Q: A tyrosine sits in a target loop beside an arginine, offering a binder both an aromatic face and a hydroxyl. The protein is a peptidase M23 domain-containing protein from Didymodactylos carnosus, and the binder is a 73-residue minibinder.

Target sequence: MVFAIEGRHHAHAGHSSLFRGRRGPLQDAFQPPVPYDNCCIRRSIQARYSHAGVDINCTPASVGVVAMGDGDVVEACDGQVVGGAYTCAQGGNYVKIKYIVGDKPLYVFYFHLAQGSVAVLAGTRVKKGTQVGMIGTTGLSTGLHLDVTAQTNQGPADGLYNPTSIVDFRTFLEMDNWKAC

Starting binder: QTLEDFYEEDESPEERQEIIDEALELLRVFYRAQGGSPDTPIPPEIVEEFLQFLRRNGAILLAELVEAILREQ

Folding the sequences together gives this model.
């Protein structure tokens, strides 16, 4: 897949005649949004149950959440308290970042962020690894975890399933299998 | 619809129970956000509000799952 535009000469196609459709590696452009070694998958995407994101638990339970890559912050909302009204979203406090993957947009939501922890502003650009918040349990959440919801359209998402556009964010990292909790 | 309609053949009984438990816990989280006590039965009107909330937010299959769970309990 083509993922990064190298700022140097492309050995082509041509030349790359020994090189089949050279692509920048996904792992260079993207990284896990949490400390991978200390985290596990609590729950995968399940279309049958309207679960649109990937739920991640970590040790310690609340860690920093970072932007997976360079991107534009499209939405950022904070101020929602645990057990309170959903003033941001049913996904709680969140950040939505637009990334480009293979010349196509990918919109990634980081849901359930801890109150007061959202660290970026809508309308700004961030670099890979920029902290966007901390794992919390705000919104419709059963306990401390991060919900990473990724979709190919820019339309609104509520943190719940949308079968026409939902993708698993892990496919863009090309890492070893994340351990199950 | 029945609960059996939601299962896949490759799911263990434990995996099926985890899905049911999570769906019911989401209902309890919703109830607590409405001021409900964790130790009281959830009123039927709150259940209906939760189902409408899920449907308004596009979670149609989850709403149907919750209905099927409650019907079979």
């Amino acid at each position: 897949m083509v993922f990064a535009i190298e700022g140097r000469h492309h050995a082509h196609a041509g030349h790359s005649s020994l090189f089949r459709g050279r692509r920048g590696p996904l792992q260079d452009a993207f990284q896990p949004p949490v400390p991978y070694d200390n985290c596990c998958i609590r729950r995968s995407i399940q279309a049958r149950y309207s679960h649109a994101g990937v739920d991640i638990n970590c040790t310690p339970a609340s860690v920093g959440v970072v932007a997976m890559g360079d991107g534009d912050v499209v939405e950022a909302c904070d101020g929602q308290v645990v057990g309170g009204a959903y003033t941001c979203a049913q996904g709680g406090n969140y950040v939505k970042i637009k990334y480009i993957v293979g010349d196509k947009p990918l919109y990634v939501f980081y849901f359930h962020l801890a109150q007061g922890s959202v660290a970026v502003l809508a309308g700004t650009r961030v670099k890979k690894g920029t902290q966007v918040g901390m794992i919390g349990t705000t919104g419709l959440s059963t306990g401390l975890h991060l919900d990473v919801t990724a979709q190919t359209n820019q339309g609104p998402a509520d943190g719940l399933y949308n079968p026409t556009s939902i993708v698993d964010f892990r496919t863009f990292l090309e890492m070893d299998n994340w351990k199950a909790c | 619809q029945t609960l059996e309609d939601f299962y896949e053949e490759d799911e263990s009984p434990e995996e099926r129970q985890e899905i049911i438990d999570e769906a019911l816990e989401l209902l309890r989280v919703f109830y607590r956000a409405q001021g409900g006590s964790p130790d009281t039965p959830i009123p039927p009107e709150i259940v209906e509000e939760f189902l409408q909330f899920l449907r308004r937010n596009g979670a149609i299959l989850l709403a149907e799952l919750v209905e099927a769970i409650l019907r079979e309990q």

What kind of evidence is there?

A: All structures and binding effects here are computed by a model, and none is measured in a laboratory. Each step mutates the parent, the best binder so far, and is compared with it.

Q: What does Ala59Val do?

A: It is predicted to bind worse. Binder Ala59 lies in a loop and only grazes the target's Ser50. A branched side chain may fit that loop poorly, but the variant cannot be placed reliably, so this is a guess.

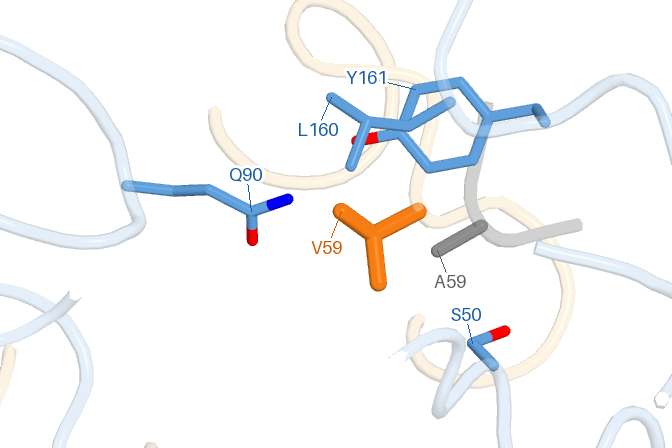
Ala59Val near target Ser50, Gln90, Leu160 and Tyr161, with the old side chain gray, the new one orange and target residues blue. These views use one predicted model apiece and draw its polar contacts as dashes; only those that persist from model to model count as bonds in the text.

Q: And Glu11Asp, Arg32His and Leu61Tyr together?

A: Predicted binding is far worse. In the parent, Glu11 forms a salt bridge with target Arg48, Leu61 rests against that arginine, and Arg32 brushes target Gly83. A shorter acid and a bulkier ring could both disturb Arg48's surroundings, though the new arrangement is uncertain.

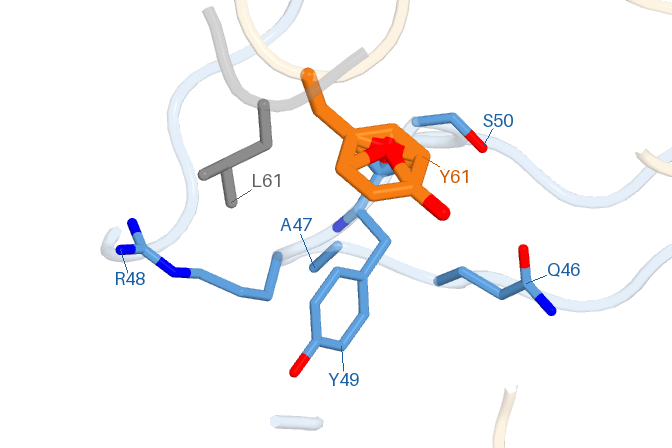
Leu61Tyr beside target Gln46, Ala47, Arg48, Tyr49 and Ser50.

Q: What about Leu26Thr?

A: This variant is predicted to bind far worse, with no dependable placement. Leu26, on the binder's second helix, lies against target Leu140 and Thr142. Threonine is shorter, more polar and less suited to helices, so it probably covers that patch poorly.

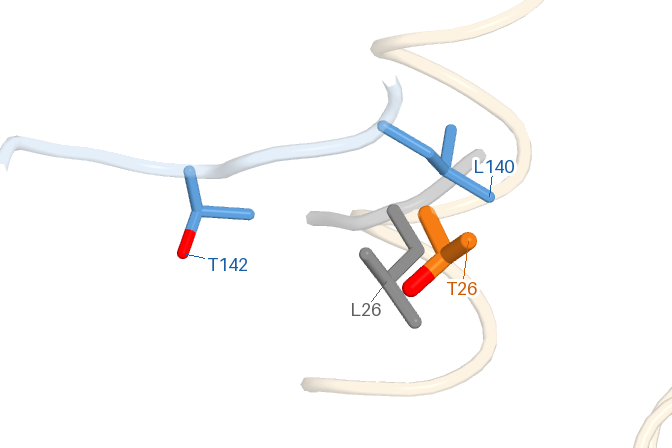
Leu26Thr with target Leu140 and Thr142.

Q: Suppose Leu26Thr comes with Arg32Asn and Asn57His?

A: The prediction is far worse binding, and the pose is unresolved. Binder Arg32 only skims target Gly83, as Asn57 does Gln90, Asp158 and Leu160. Leu26Thr alone causes a large drop, so little can be learned about its companions.

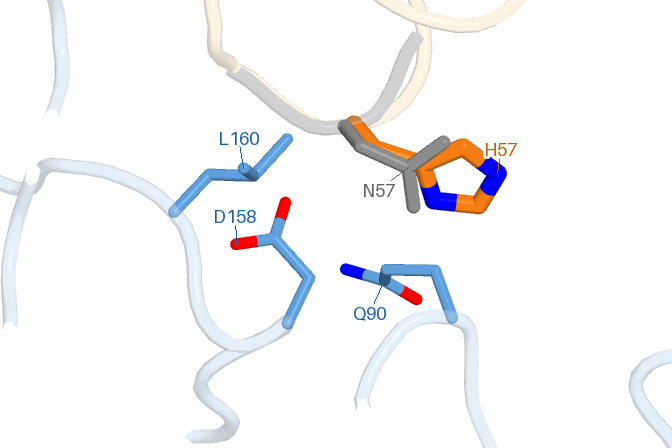
Asn57His near target Gln90, Asp158 and Leu160, with the variant laid onto the parent's pose.

Q: How do Glu25Asp, Phe30Arg and Leu62Phe fare?

A: The trio is predicted to bind far worse. The parent's Glu25 leans on target Thr142, Phe30 grazes Leu140, and Leu62 hydrogen-bonds through its backbone to Ser50. Replacing a hydrophobic ring with a charge might unsettle the binder's fold, but without a trustworthy pose no mutation can be singled out.

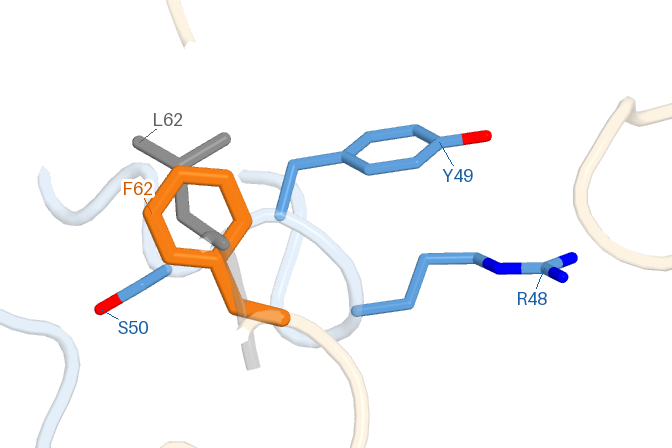
Leu62Phe beside target Arg48, Tyr49 and Ser50.

Q: What happens with Phe50Trp?

A: Binding is expected to be worse. Phe50, on the binder's third helix, meets target Leu140. The larger ring may crowd that hydrophobic contact, although its position is undetermined.

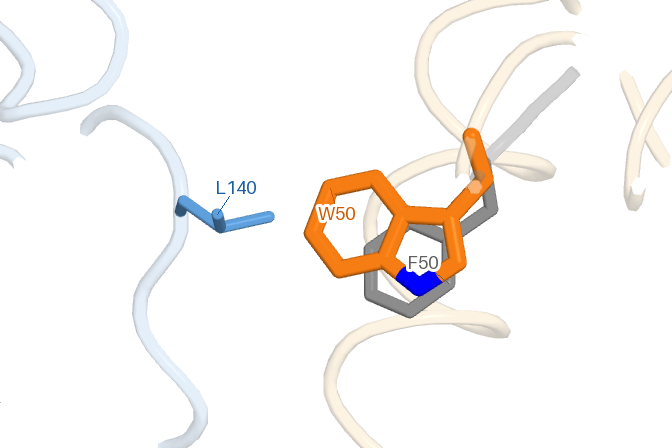
Phe50Trp next to target Leu140.

Q: And Asn57Lys?

A: It is predicted to bind worse. Binder Asn57 sits at the fringe of target Gln90, Asp158 and Leu160. Lysine could in principle pair with the aspartate, but no reliable complex emerges, and the contacts do not explain the decline.

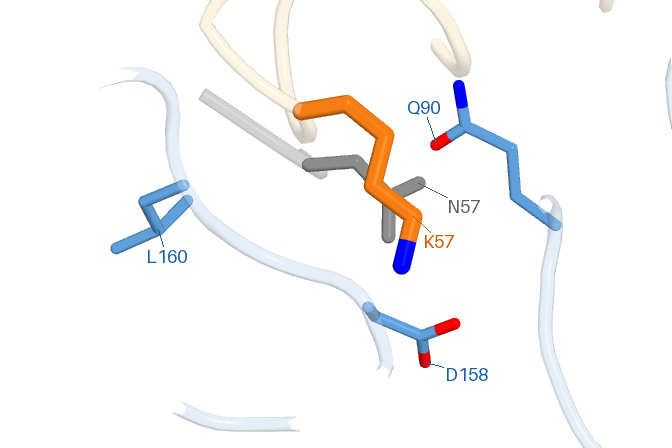
Asn57Lys near target Gln90, Asp158 and Leu160.

Q: What of Glu8Asp, Glu22Val and Ala33Met?

A: Together they are predicted to bind worse, with an uncertain pose. The parent's Glu8 and Glu22 form salt bridges with target Arg48 and Arg42, respectively, and Glu22 also hydrogen-bonds to Thr142. Valine can make neither bond. Methionine may also be too long where binder Ala33 skims target Gly83, Gly84 and Tyr86.

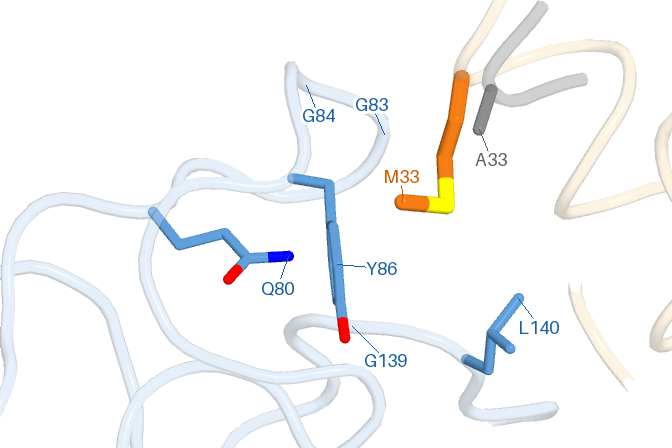
Ala33Met among target Gln80, Gly83, Gly84, Tyr86, Gly139 and Leu140.

Q: How about Glu11Arg, Val29Leu and Leu54Met?

A: Far worse binding is predicted, and the model settles on no clear placement. Position 11 turns positive where it paired with target Arg48, which could cause repulsion. Binder Val29 grows where it already meets target Leu140 and Thr142, while Leu54 has no consistent partner on the target.

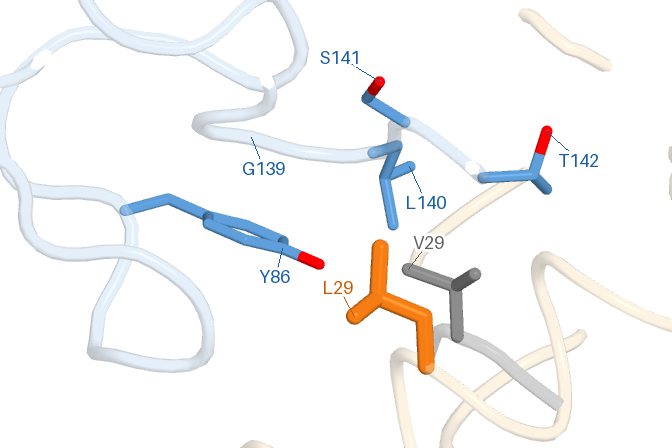
Val29Leu with target Tyr86, Gly139, Leu140, Ser141 and Thr142.

Q: And Glu8Tyr, Phe53Leu and Leu62Met?

A: This combination is predicted to bind worse. It removes the binder's acid at position 8, partner to target Arg48, and the ring lying against target Tyr86. Methionine could keep Leu62's backbone bond to target Ser50, but the pose is too doubtful to tell.

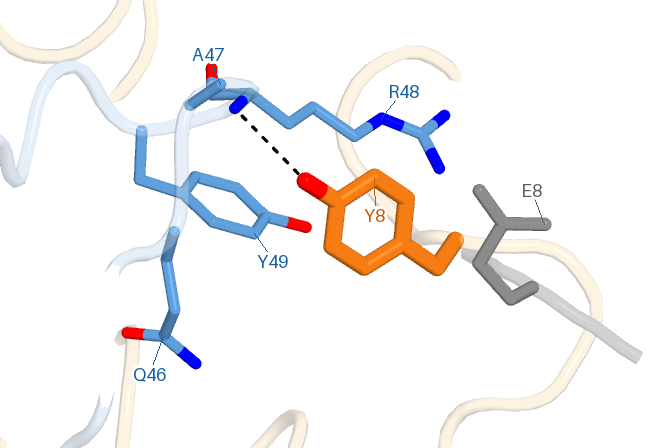
Glu8Tyr beside target Gln46, Ala47, Arg48 and Tyr49.

Q: What does Glu8Ser do alone?

A: It is predicted to bind worse, with no firm pose. Binder Glu8 both rests against target Arg48 and pairs with its charge. Serine is short and neutral, so the decline suggests that an acid is useful here.

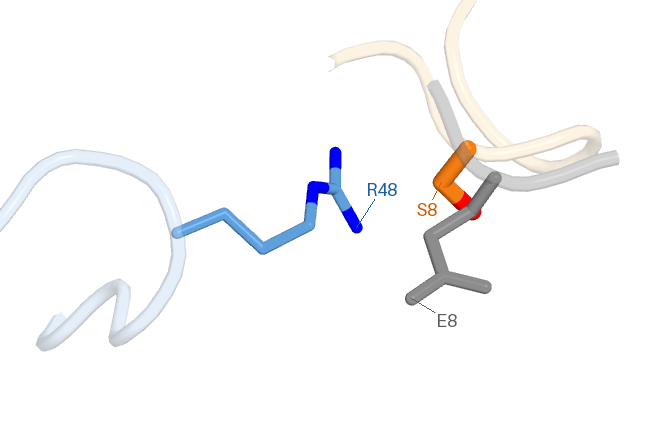
Glu8Ser next to target Arg48.

Q: And Ala33Ser?

A: This one is predicted to bind far better and becomes the parent. Binder Ala33 only brushes target Gly83, Gly84 and Tyr86, whereas Ser33 settles against Tyr86. A small polar group may suit this tight spot, though the contact hardly explains so large a gain.

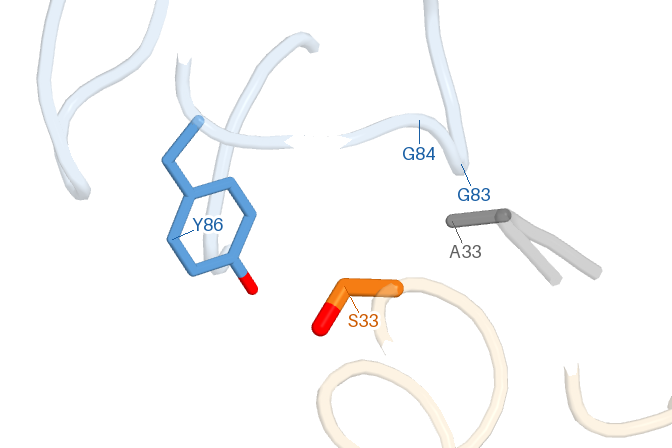
Ala33Ser near target Gly83, Gly84 and Tyr86.

Q: What comes of Ile19Trp?

A: Predicted binding is about the same, so Ile19 stays. The isoleucine touches target Tyr49, while tryptophan also reaches Met1, Arg43, Gln46 and His51. Binder Glu11 gains contact and a hydrogen bond with Tyr49, and Glu22 meets target Met1. A wider footprint does not guarantee a better prediction.

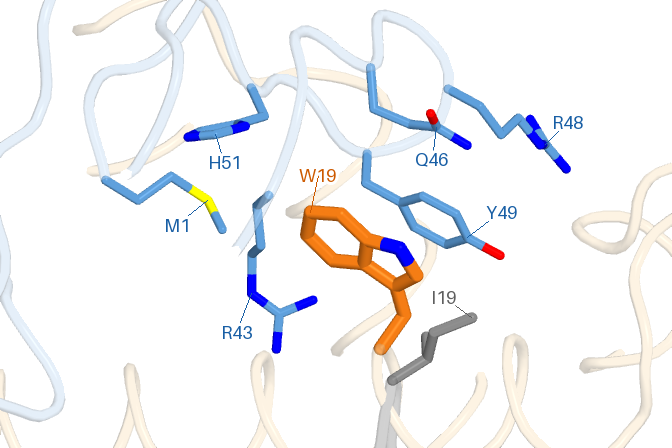
Ile19Trp with target Met1, Arg43, Gln46, Arg48, Tyr49 and His51.

Q: How do Tyr7Phe, Glu8Asp and Leu61Asn do?

A: The set is predicted to bind better, and all three carry forward. Binder position 7 goes from grazing target Arg48 to lying against Tyr49. Asp8 still touches Arg48 but lacks the salt bridge. Leu61 rests on target Glu6 and Arg48, whereas Asn61 hydrogen-bonds to the backbone of target Ala47 and, through its own backbone, to Ser50.

Elsewhere, binder Glu11 trades its Arg48 salt bridge for contact and a hydrogen bond with Tyr49, and Asn57 bonds to the backbone of target Gly159. A closer fit to the loop may outweigh the lost charge pairs, but the credit cannot be divided.

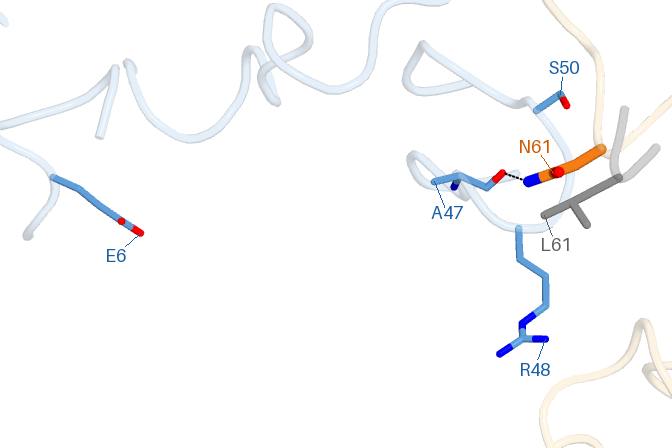
Leu61Asn with target Glu6, Ala47, Arg48 and Ser50.

Q: What about Phe7Leu, Leu26Tyr and Phe30Lys?

A: The variant is predicted to bind far worse and cannot be positioned with confidence. It loses the ring against target Tyr49, enlarges the residue facing Leu140 and Thr142, and adds a charge at the edge of Tyr86 and Leu140. Any of these could matter.

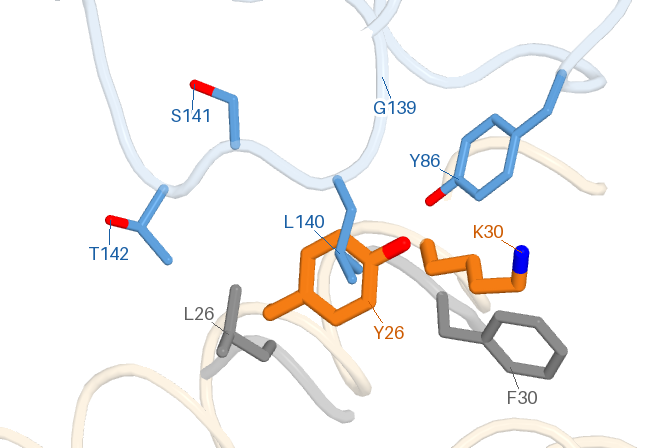
Leu26Tyr and Phe30Lys near target Tyr86, Gly139, Leu140, Ser141 and Thr142, with the variant laid onto the parent's pose.

Q: And Phe6Lys, Glu22Trp and Asn57His?

A: Better binding is predicted, making this the new parent. Binder position 6 keeps its backbone hydrogen bond to target Arg48. Trp22 gives up glutamate's bonds to target Arg42 and Thr142 and lies against Arg43, Tyr49 and His51, partners that suit a broad aromatic ring. His57 replaces hydrogen bonds to target Gln90 and Gly159 with contact against Gln90 and Asp158. Binder Glu18 also gains a salt bridge to Arg43. The tryptophan is a plausible contributor, but it is never tested alone.

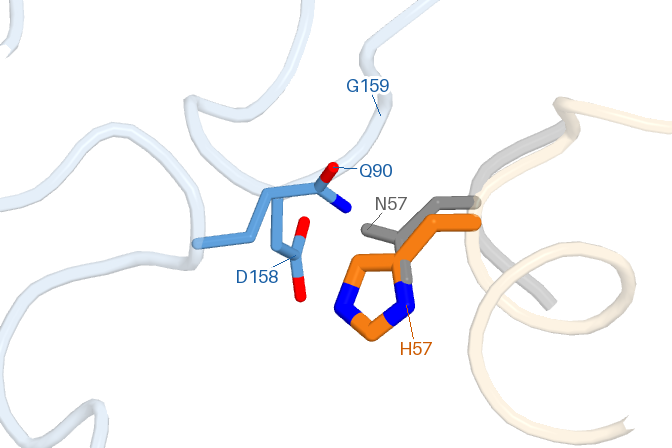
Asn57His near target Gln90, Asp158 and Gly159.

Q: What does Phe7Gln do?

A: It is predicted to bind far worse and is dropped. Gln7 meets target Arg48 instead of Tyr49, and the binder shifts. Its Asn61 and Leu62 now touch Tyr49, and Asn61 bonds to Arg48's backbone. However, binder Asp8 loses Arg48, Trp22 loses Tyr49, and Glu18's salt bridge to Arg43 breaks. The phenyl ring probably helps hold the whole arrangement in place.

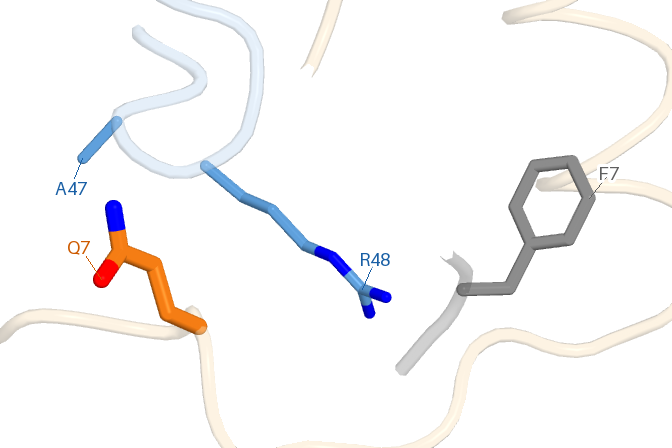
Phe7Gln near target Ala47 and Arg48, with the old binder laid onto the new pose.

Q: Which design is best overall?

A: The one carrying Phe6Lys, Tyr7Phe, Glu8Asp, Glu22Trp, Ala33Ser, Asn57His and Leu61Asn. It is predicted to bind far better than the start, and its interface is modelled with confidence.

Final binder: QTLEDKFDEDESPEERQEIIDWALELLRVFYRSQGGSPDTPIPPEIVEEFLQFLRRHGAINLAELVEAILREQ

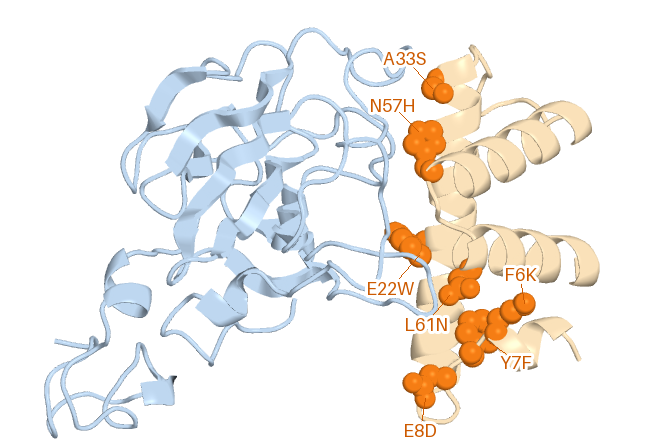
The whole final complex, with the target pale blue, the binder pale orange and side chains that differ from the start as orange spheres.

Q: So what does this target want from a binder?

A: The predictions favor surrounding target Tyr49 with rings and hydrophobic side chains, here Phe7, Ile19, Trp22 and Leu65, plus a hydrogen bond from Glu11. Binder positions 6, 8, 61 and 62 secure that loop through backbone hydrogen bonds, with asparagine fitting at 61. Acids suit position 8, by target Arg48, and position 18, by Arg43.

Around target Leu140, the predictions favor keeping the binder's hydrophobic Leu26, Val29 and Phe50. Target Tyr86 takes a small serine at 33 and the ring of Phe53, with His57 nearby against target Gln90 and Asp158.

The clearest things to avoid are glutamine at 7 and threonine at 26, followed by serine at 8, tryptophan at 50, lysine at 57 and valine at 59. Mutations that fare poorly only in groups remain open questions, since Glu8Asp and Asn57His each appear in both a losing and a winning combination.